User: The target is a YqcC family protein from Shewanella.

Target sequence: MPFLATEKLLLALEVELKALGMWSTTAPDEAALTSQVPFACDSMAFEAWLQFILLPKMRLLIEAQMPLPSSIATAPMAEHVWGEAPTYRNLITLLRALDELLTKQAR

Starting minibinder: SEFEGLSEEEIEELKEKLKEELRRLFEELYELKKRGASKEEMERVVEEMERIMKELEELGDNDNFLFFFSYQLKYFVRKYILQ

This is the structural model for those sequences.
Amino acid sequence: MPFLATEKLLLALEVELKALGMWSTTAPDEAALTSQVPFACDSMAFEAWLQFILLPKMRLLIEAQMPLPSSIATAPMAEHVWGEAPTYRNLITLLRALDELLTKQAR
Amino acid sequence: SEFEGLSEEEIEELKEKLKEELRRLFEELYELKKRGASKEEMERVVEEMERIMKELEELGDNDNFLFFFSYQLKYFVRKYILQ
């Protein structure tokens, strides 16, 4: 399991989100958090989903040494959401690296 | 139930095949959107993906693949089909 490599990518994602001004210092209100079943996540902006759903869940799985998801496709979604703008190139590269790492660990 | 009798290895192989098919179908959805396909065409692909997601759920989503994948599919549906 590539826990250390994944942790490094998650940290890099957090740093990049902060550098882009996309990191909220205030968690979503309790109503948004109480609807954190998978269906409620579709009402959230993608960068908020990265910050409040993806990163915490991945870190929890790593801390508990639980299986990491395989074959998630965050980079295609990021490419669609943010396009080819140079501002987001590094963030998309990190998401692509995460997708590839998680896909290769499925053996 | 209908997966009774499969070895743990066979179940994991089937899960990986289903995940690969979901990824392929999701790529197909984005391609359909890019070329201006009808909502009906995209809905047919979504329906197939939902069938596969249900099958994967019955096999056990113990690595949280569906948790992450379902967000992405629902985002697509809300943004490009329900609009």

Model: All structures and outcomes here come from computation, not from experiment.

User: In the first round, which way does the binder swap Phe68Asp shift predicted affinity?

Model: Sharply downward. Phe68, in the binder's third helix, nestles among the target's Trp49, Leu54, Lys57, Met58, Pro69 and Ile72. With aspartate, no reliable binding arrangement emerges, probably because a small, charged group suits this largely hydrophobic pocket poorly. The starting design remains the parent sequence.

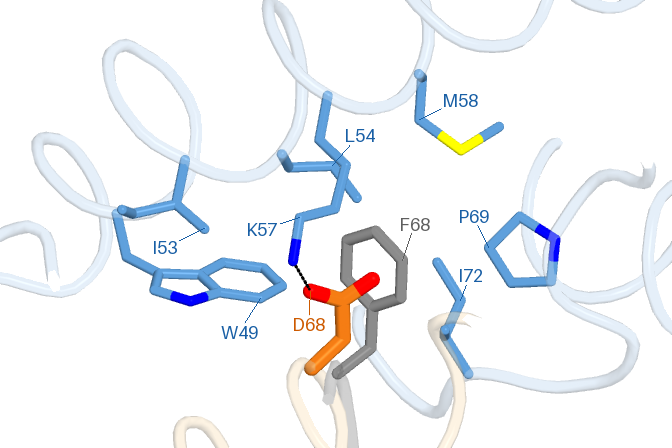
Phe68Asp near target Trp49, Leu54 and Met58, with the old side chain gray, the new one orange and target residues blue. Throughout, dashed lines are the polar contacts of just the one model drawn; a bond that most other predictions lack is treated as absent in the text.

User: What is the expected outcome of Tyr75Glu?

Model: Probably diminished binding. Tyr75, further along that helix, rests against the target's Met77. Glutamate leaves the docking uncertain, plausibly because a carboxylate is a poor partner for methionine. The parent keeps tyrosine.

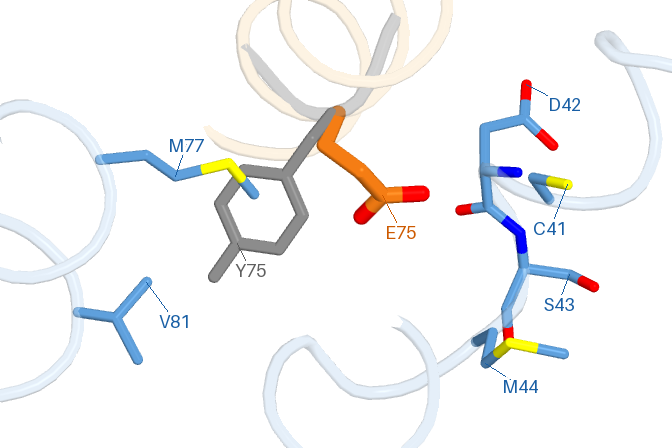
Tyr75Glu, overlaid on the parent's pose, near target Met44, Met77 and Val81.

User: Hypothetically, would Tyr30Leu make the binder worse or better?

Model: Better, by prediction. Tyr30, in the first helix, contacts the target's His80, while leucine reaches Pro76 as well. The binder's Phe26 also gains contact with target Met77, though its Gln72 loses a hydrogen bond to the target's Thr74 backbone. Leucine seems to fit this nonpolar patch more snugly, and it joins the parent sequence.

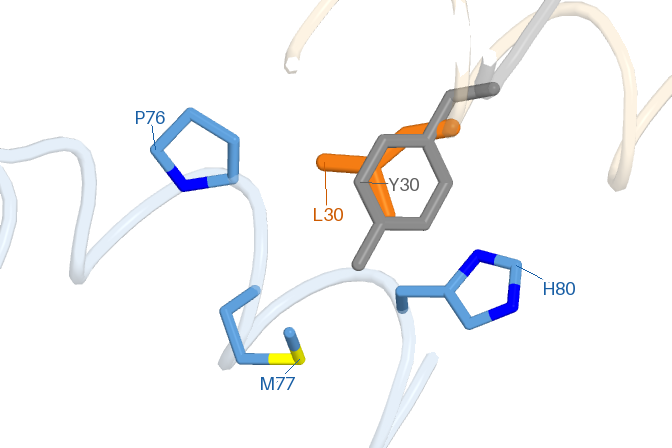
Tyr30Leu beside target Pro76, Met77 and His80.

User: Is the effect of Phe68Gln on affinity positive, negative or null?

Model: Strongly negative in the model. The ring's packing in the target's Trp49 pocket gives way to an unresolved complex. Glutamine is neutral but polar, so avoiding a charge is apparently not enough. Phe68 stays.

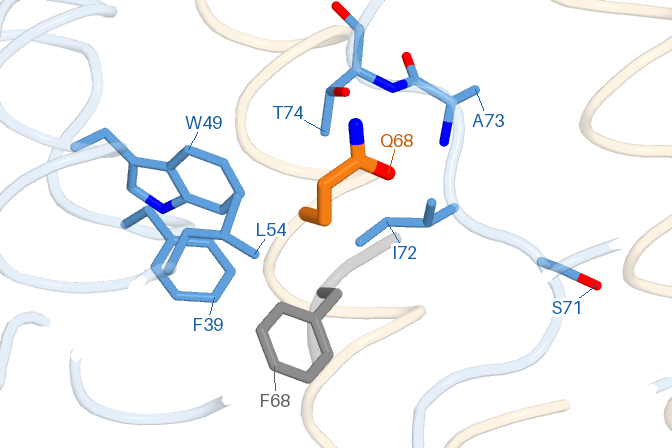
Phe68Gln near target Trp49, Leu54 and Ile72.

User: What does Phe69Arg do to the strength of the complex?

Model: It likely weakens it, so the swap is dropped. Phe69, in the third helix, has no consistent target contact here, yet arginine leaves the binder without a dependable placement. The contacts don't explain this; the ring may support the binder's own fold.

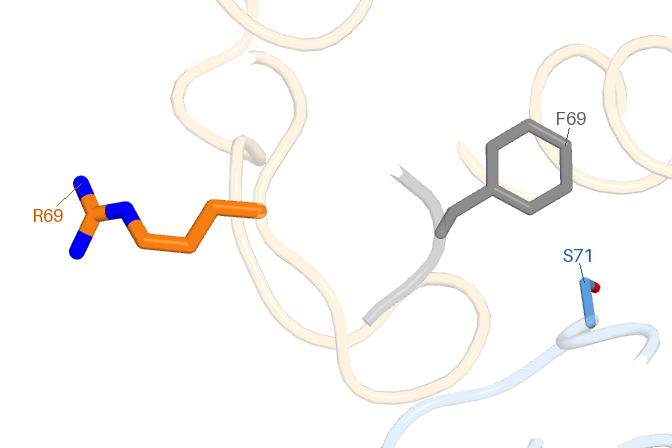
Phe69Arg, overlaid on the parent's pose, near target Ser71.

User: In which direction does Lys19Asn move affinity?

Model: Downward; affinity likely drops. Lys19, in the first helix, only grazes the target's Ser70, and the shorter asparagine makes no lasting contact. That small loss is an incomplete explanation, though asparagine also tends to destabilize helices. Lysine is retained.

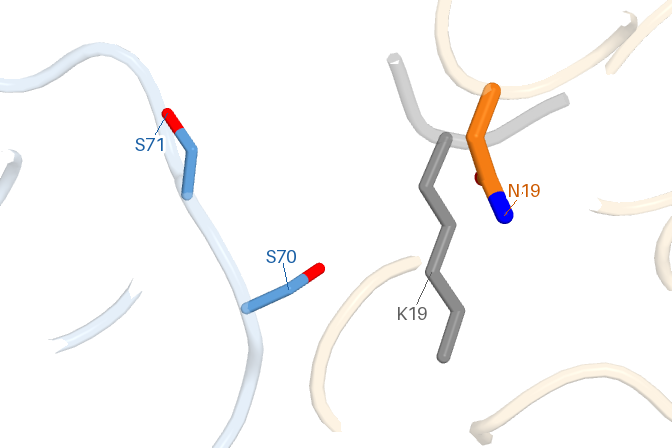
Lys19Asn near target Ser70 and Ser71.

User: What outcome is expected from Lys79Arg?

Model: Probably improved binding. Lys79, late in the third helix, holds no regular target contact, whereas arginine hydrogen-bonds to the backbone of the target's Asp42. Both are positive, so the benefit plausibly comes from arginine's reach and its broader hydrogen-bonding group. Arg79 is carried forward.

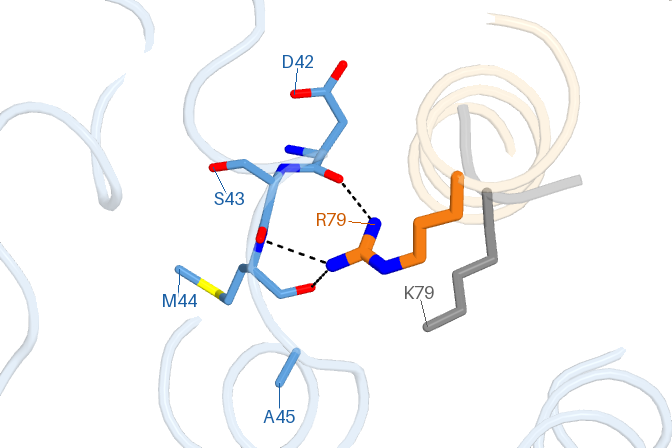
Lys79Arg beside target Asp42, Ser43, Met44 and Ala45.

User: Would Tyr75Pro help or hurt binding?

Model: It is predicted to hurt badly. Tyrosine's packing against target Met77 is replaced by a faint brush with Met44, and a new hydrogen bond from binder Arg23 to target Ser70 does not compensate. Proline lacks the aromatic surface and probably distorts the helix. The parent is unchanged.

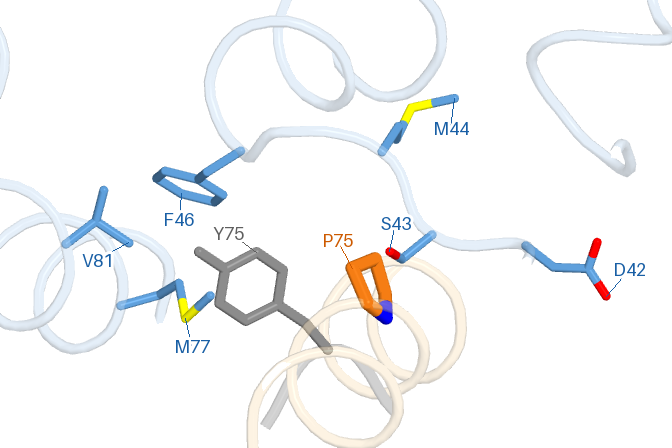
Tyr75Pro near target Met44, Phe46 and Met77.

User: Is Lys74Tyr positive, negative or null for affinity?

Model: Negative, as computed. Lys74, in the third helix, has no persistent target contact in this parent, while tyrosine leans on the target's Asp42. The added contact brings no benefit, perhaps because a positive charge suits that acidic neighbor better than a ring does. Lys74 remains.

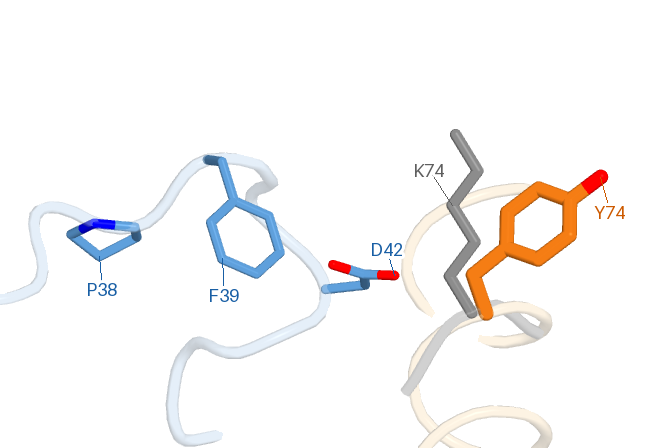
Lys74Tyr near target Pro38, Phe39 and Asp42.

User: How does Phe67Trp affect the complex's strength?

Model: It probably weakens it. At this third-helix position, both rings lie against the target's Ile53 and Lys57, so the contacts offer no clear cause. Tryptophan may add bulk that the site cannot use. The swap is set aside.

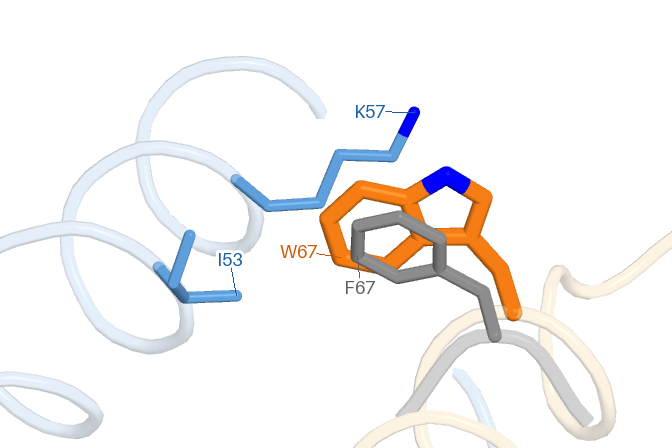
Phe67Trp against target Ile53 and Lys57.

User: Which way does Phe69Leu push affinity?

Model: Steeply downward, the prediction says. In this parent Phe69 touches the target's Ile72, and leucine loses that contact. Binder Arg23, Asp63 and Phe65 also lose contacts along the target loop from Pro69 to Ile72, although binder Phe26 gains packing on Ala73 and Asn64 a hydrogen bond to Lys57. The ring may brace its neighbors against that loop, and it stays.

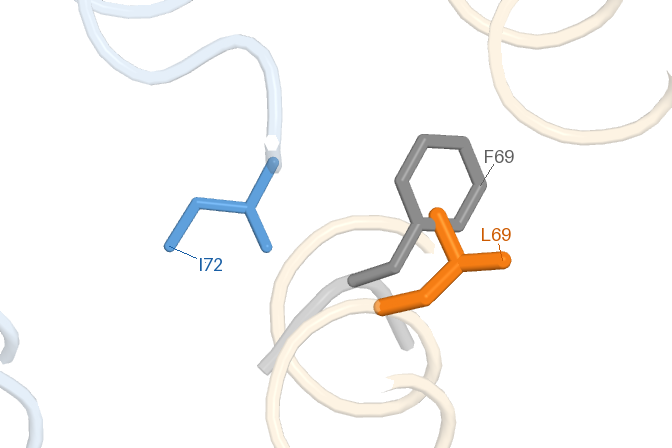
Phe69Leu near target Ile72.

User: What is expected of Leu30Glu?

Model: Probably much diminished binding. Leu30 now covers the target's Pro76, Met77 and His80, but with glutamate the model finds no convincing complex. Burying a charge on this patch is likely costly. Leucine is kept.

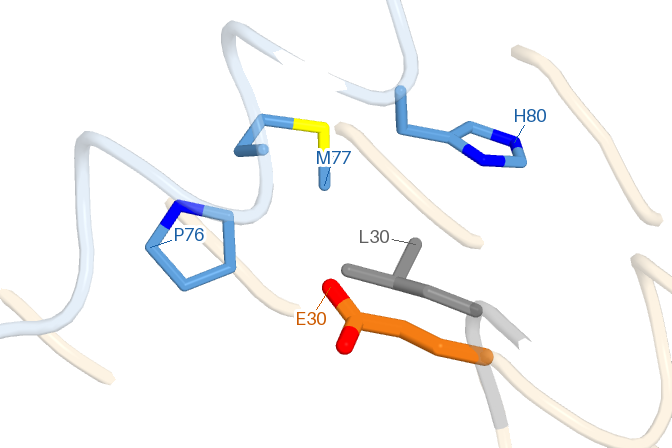
Leu30Glu near target Pro76, Met77 and His80.

User: Hypothetically, is the binder worse or better with Leu30Val?

Model: Far worse, by prediction. Valine still meets the target's His80 but loses Pro76 and Met77. Being hydrophobic is apparently insufficient: valine is shorter than leucine and less comfortable in a helix. The parent keeps Leu30.

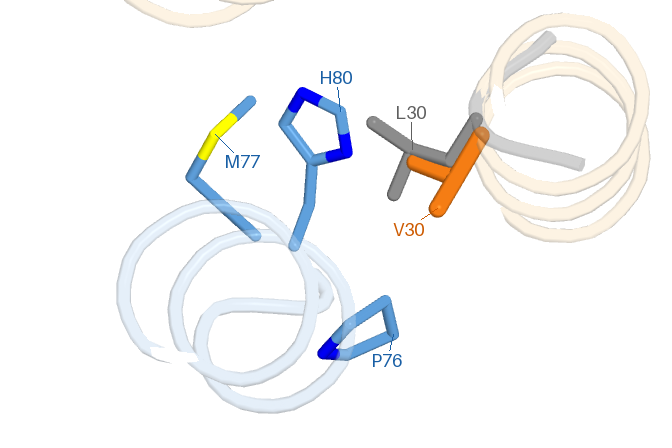
Leu30Val near target Pro76, Met77 and His80.

User: Is the effect of Tyr71Gly positive, negative or null?

Model: Strongly negative in the calculations. Tyr71, in the middle of the third helix, packs against the target's Trp49. With glycine no trustworthy docking remains, presumably because the ring is gone and the helix is looser. Tyrosine stays.

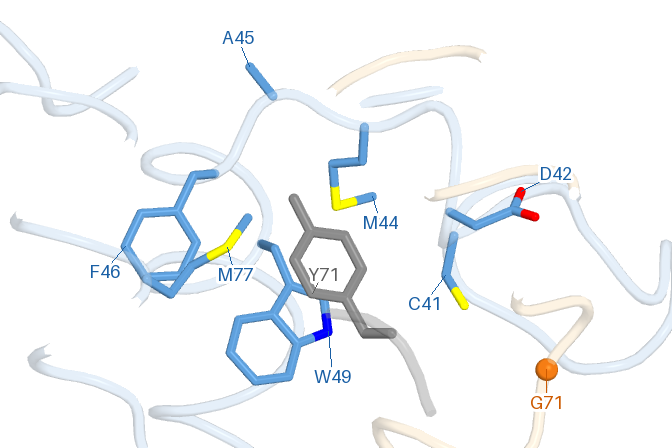
Tyr71Gly, overlaid on the parent's pose, near target Met44, Phe46 and Trp49.

User: What does Phe68Tyr do to the strength of the complex?

Model: It is predicted to weaken it greatly. Phenylalanine fills the pocket lined by target Trp49, Leu54 and Met58, and adding just a hydroxyl leaves the binding arrangement in doubt. Together with aspartate and glutamine, this suggests a snug site that tolerates polar groups poorly. Phe68 is retained.

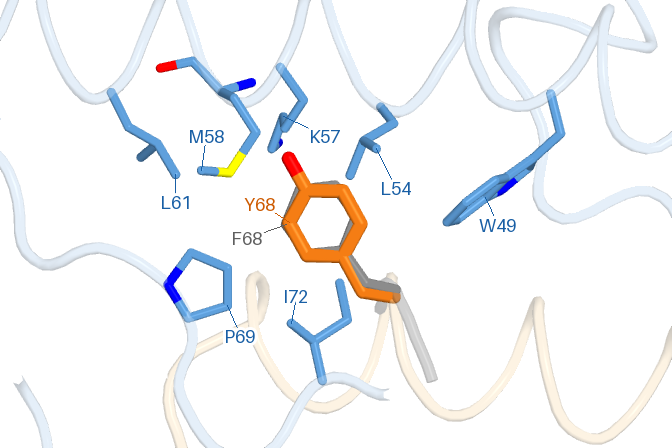
Phe68Tyr among target Trp49, Leu54, Met58 and Leu61.

User: In which direction does Tyr75Trp shift affinity?

Model: Upward; affinity likely rises. Tryptophan keeps tyrosine's contact with the target's Met77 and extends to His80 and Val81. Its larger ring system seems to cover a surface that glutamate and proline could not. Trp75 enters the parent sequence.

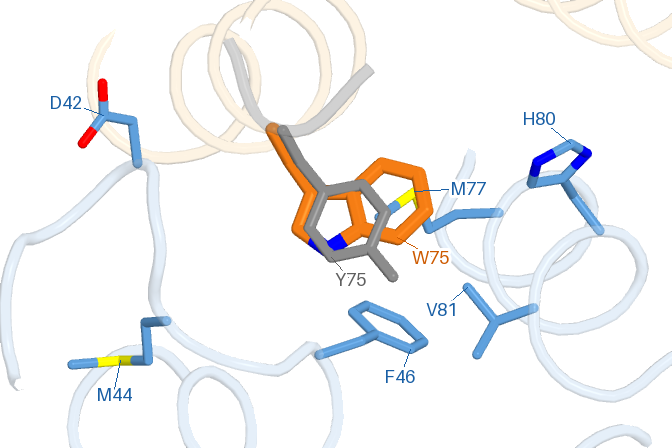
Tyr75Trp near target Met77, His80 and Val81.

User: What is the expected outcome of Phe67Trp on this new parent?

Model: Probably much diminished binding. Position 67 again keeps target Ile53 and Lys57, but binder Phe68 loses target Trp49, and Tyr71 loses its hydrogen bonds to the target's Met44 and Phe46 backbone. New contacts from binder Asn64, Gln72 and Trp75 do not offset this. The bulkier ring may nudge the helix out of place, so Phe67 remains.

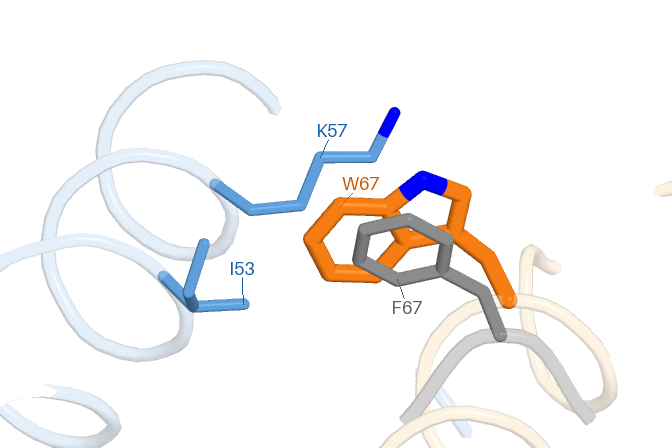
Phe67Trp beside target Ile53 and Lys57.

User: Would Phe69Asn make binding worse or better?

Model: Much worse, according to the model. Phe69 rests on the target's Ile72, while asparagine yields no settled complex. As with arginine and leucine, the loss may reflect a supporting role for the ring. The swap is discarded.

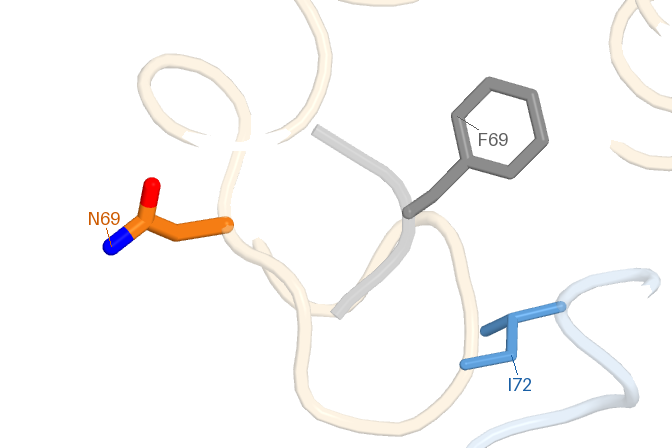
Phe69Asn, overlaid on the parent's pose, near target Ile72.

User: Is Tyr71Val positive, negative or null for affinity?

Model: Strongly negative, as predicted. Here Tyr71 packs against the target's Cys41, Phe46 and Trp49 and hydrogen-bonds to the backbone of Met44 and Phe46. Valine touches only Trp49 and Ile53. Binder Asp63, Phe65 and Trp75 also lose contacts, while Arg23, Leu30 and Gln72 gain some. Like glycine, valine lacks the ring and hydroxyl that appear to secure this spot. Tyr71 stays.

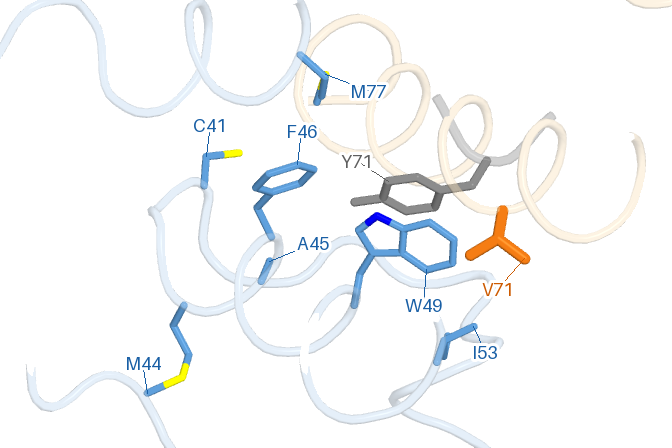
Tyr71Val near target Cys41, Met44, Phe46 and Trp49.

User: Which design is best overall, and what does this target want?

Model: The best combines Tyr30Leu, Lys79Arg and Tyr75Trp. It is predicted to bind far better than the starting design, with a confidently modelled interface.

Final sequence: SEFEGLSEEEIEELKEKLKEELRRLFEELLELKKRGASKEEMERVVEEMERIMKELEELGDNDNFLFFFSYQLKWFVRRYILQ

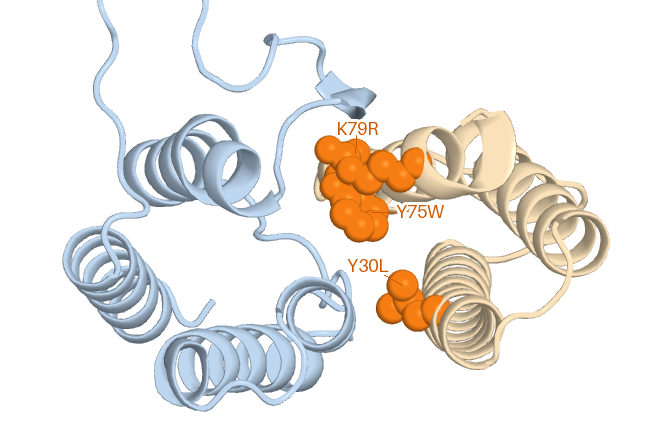
The whole final complex, with the target pale blue, the binder pale orange and side chains that differ from the start as orange spheres.

The predictions favor an aromatic face on the binder's third helix. Phe68 fills the target's hydrophobic pocket around Trp49, Leu54 and Met58, flanked by Phe67 on Ile53 and Lys57 and by Phe69 on Ile72. Tyr71 supplies both packing and hydrogen bonds to the target backbone. The target's patch of Pro76, Met77, His80 and Val81 favors broad tryptophan at binder position 75 and leucine at 30. Near target Asp42, the models prefer positive side chains: Arg79 bonds to its backbone, Arg78 forms a salt bridge, and lysine fares better than tyrosine at 74. Lysine is also preferred to asparagine at binder position 19.

The predictions disfavor polar groups at binder position 68, even a hydroxyl, along with glutamate at 30 or 75, smaller side chains at 30 or 71, and proline at 75. They also argue against giving up the ring at 69 or enlarging it at 67: extra size appears to pay only where there is more target surface to cover.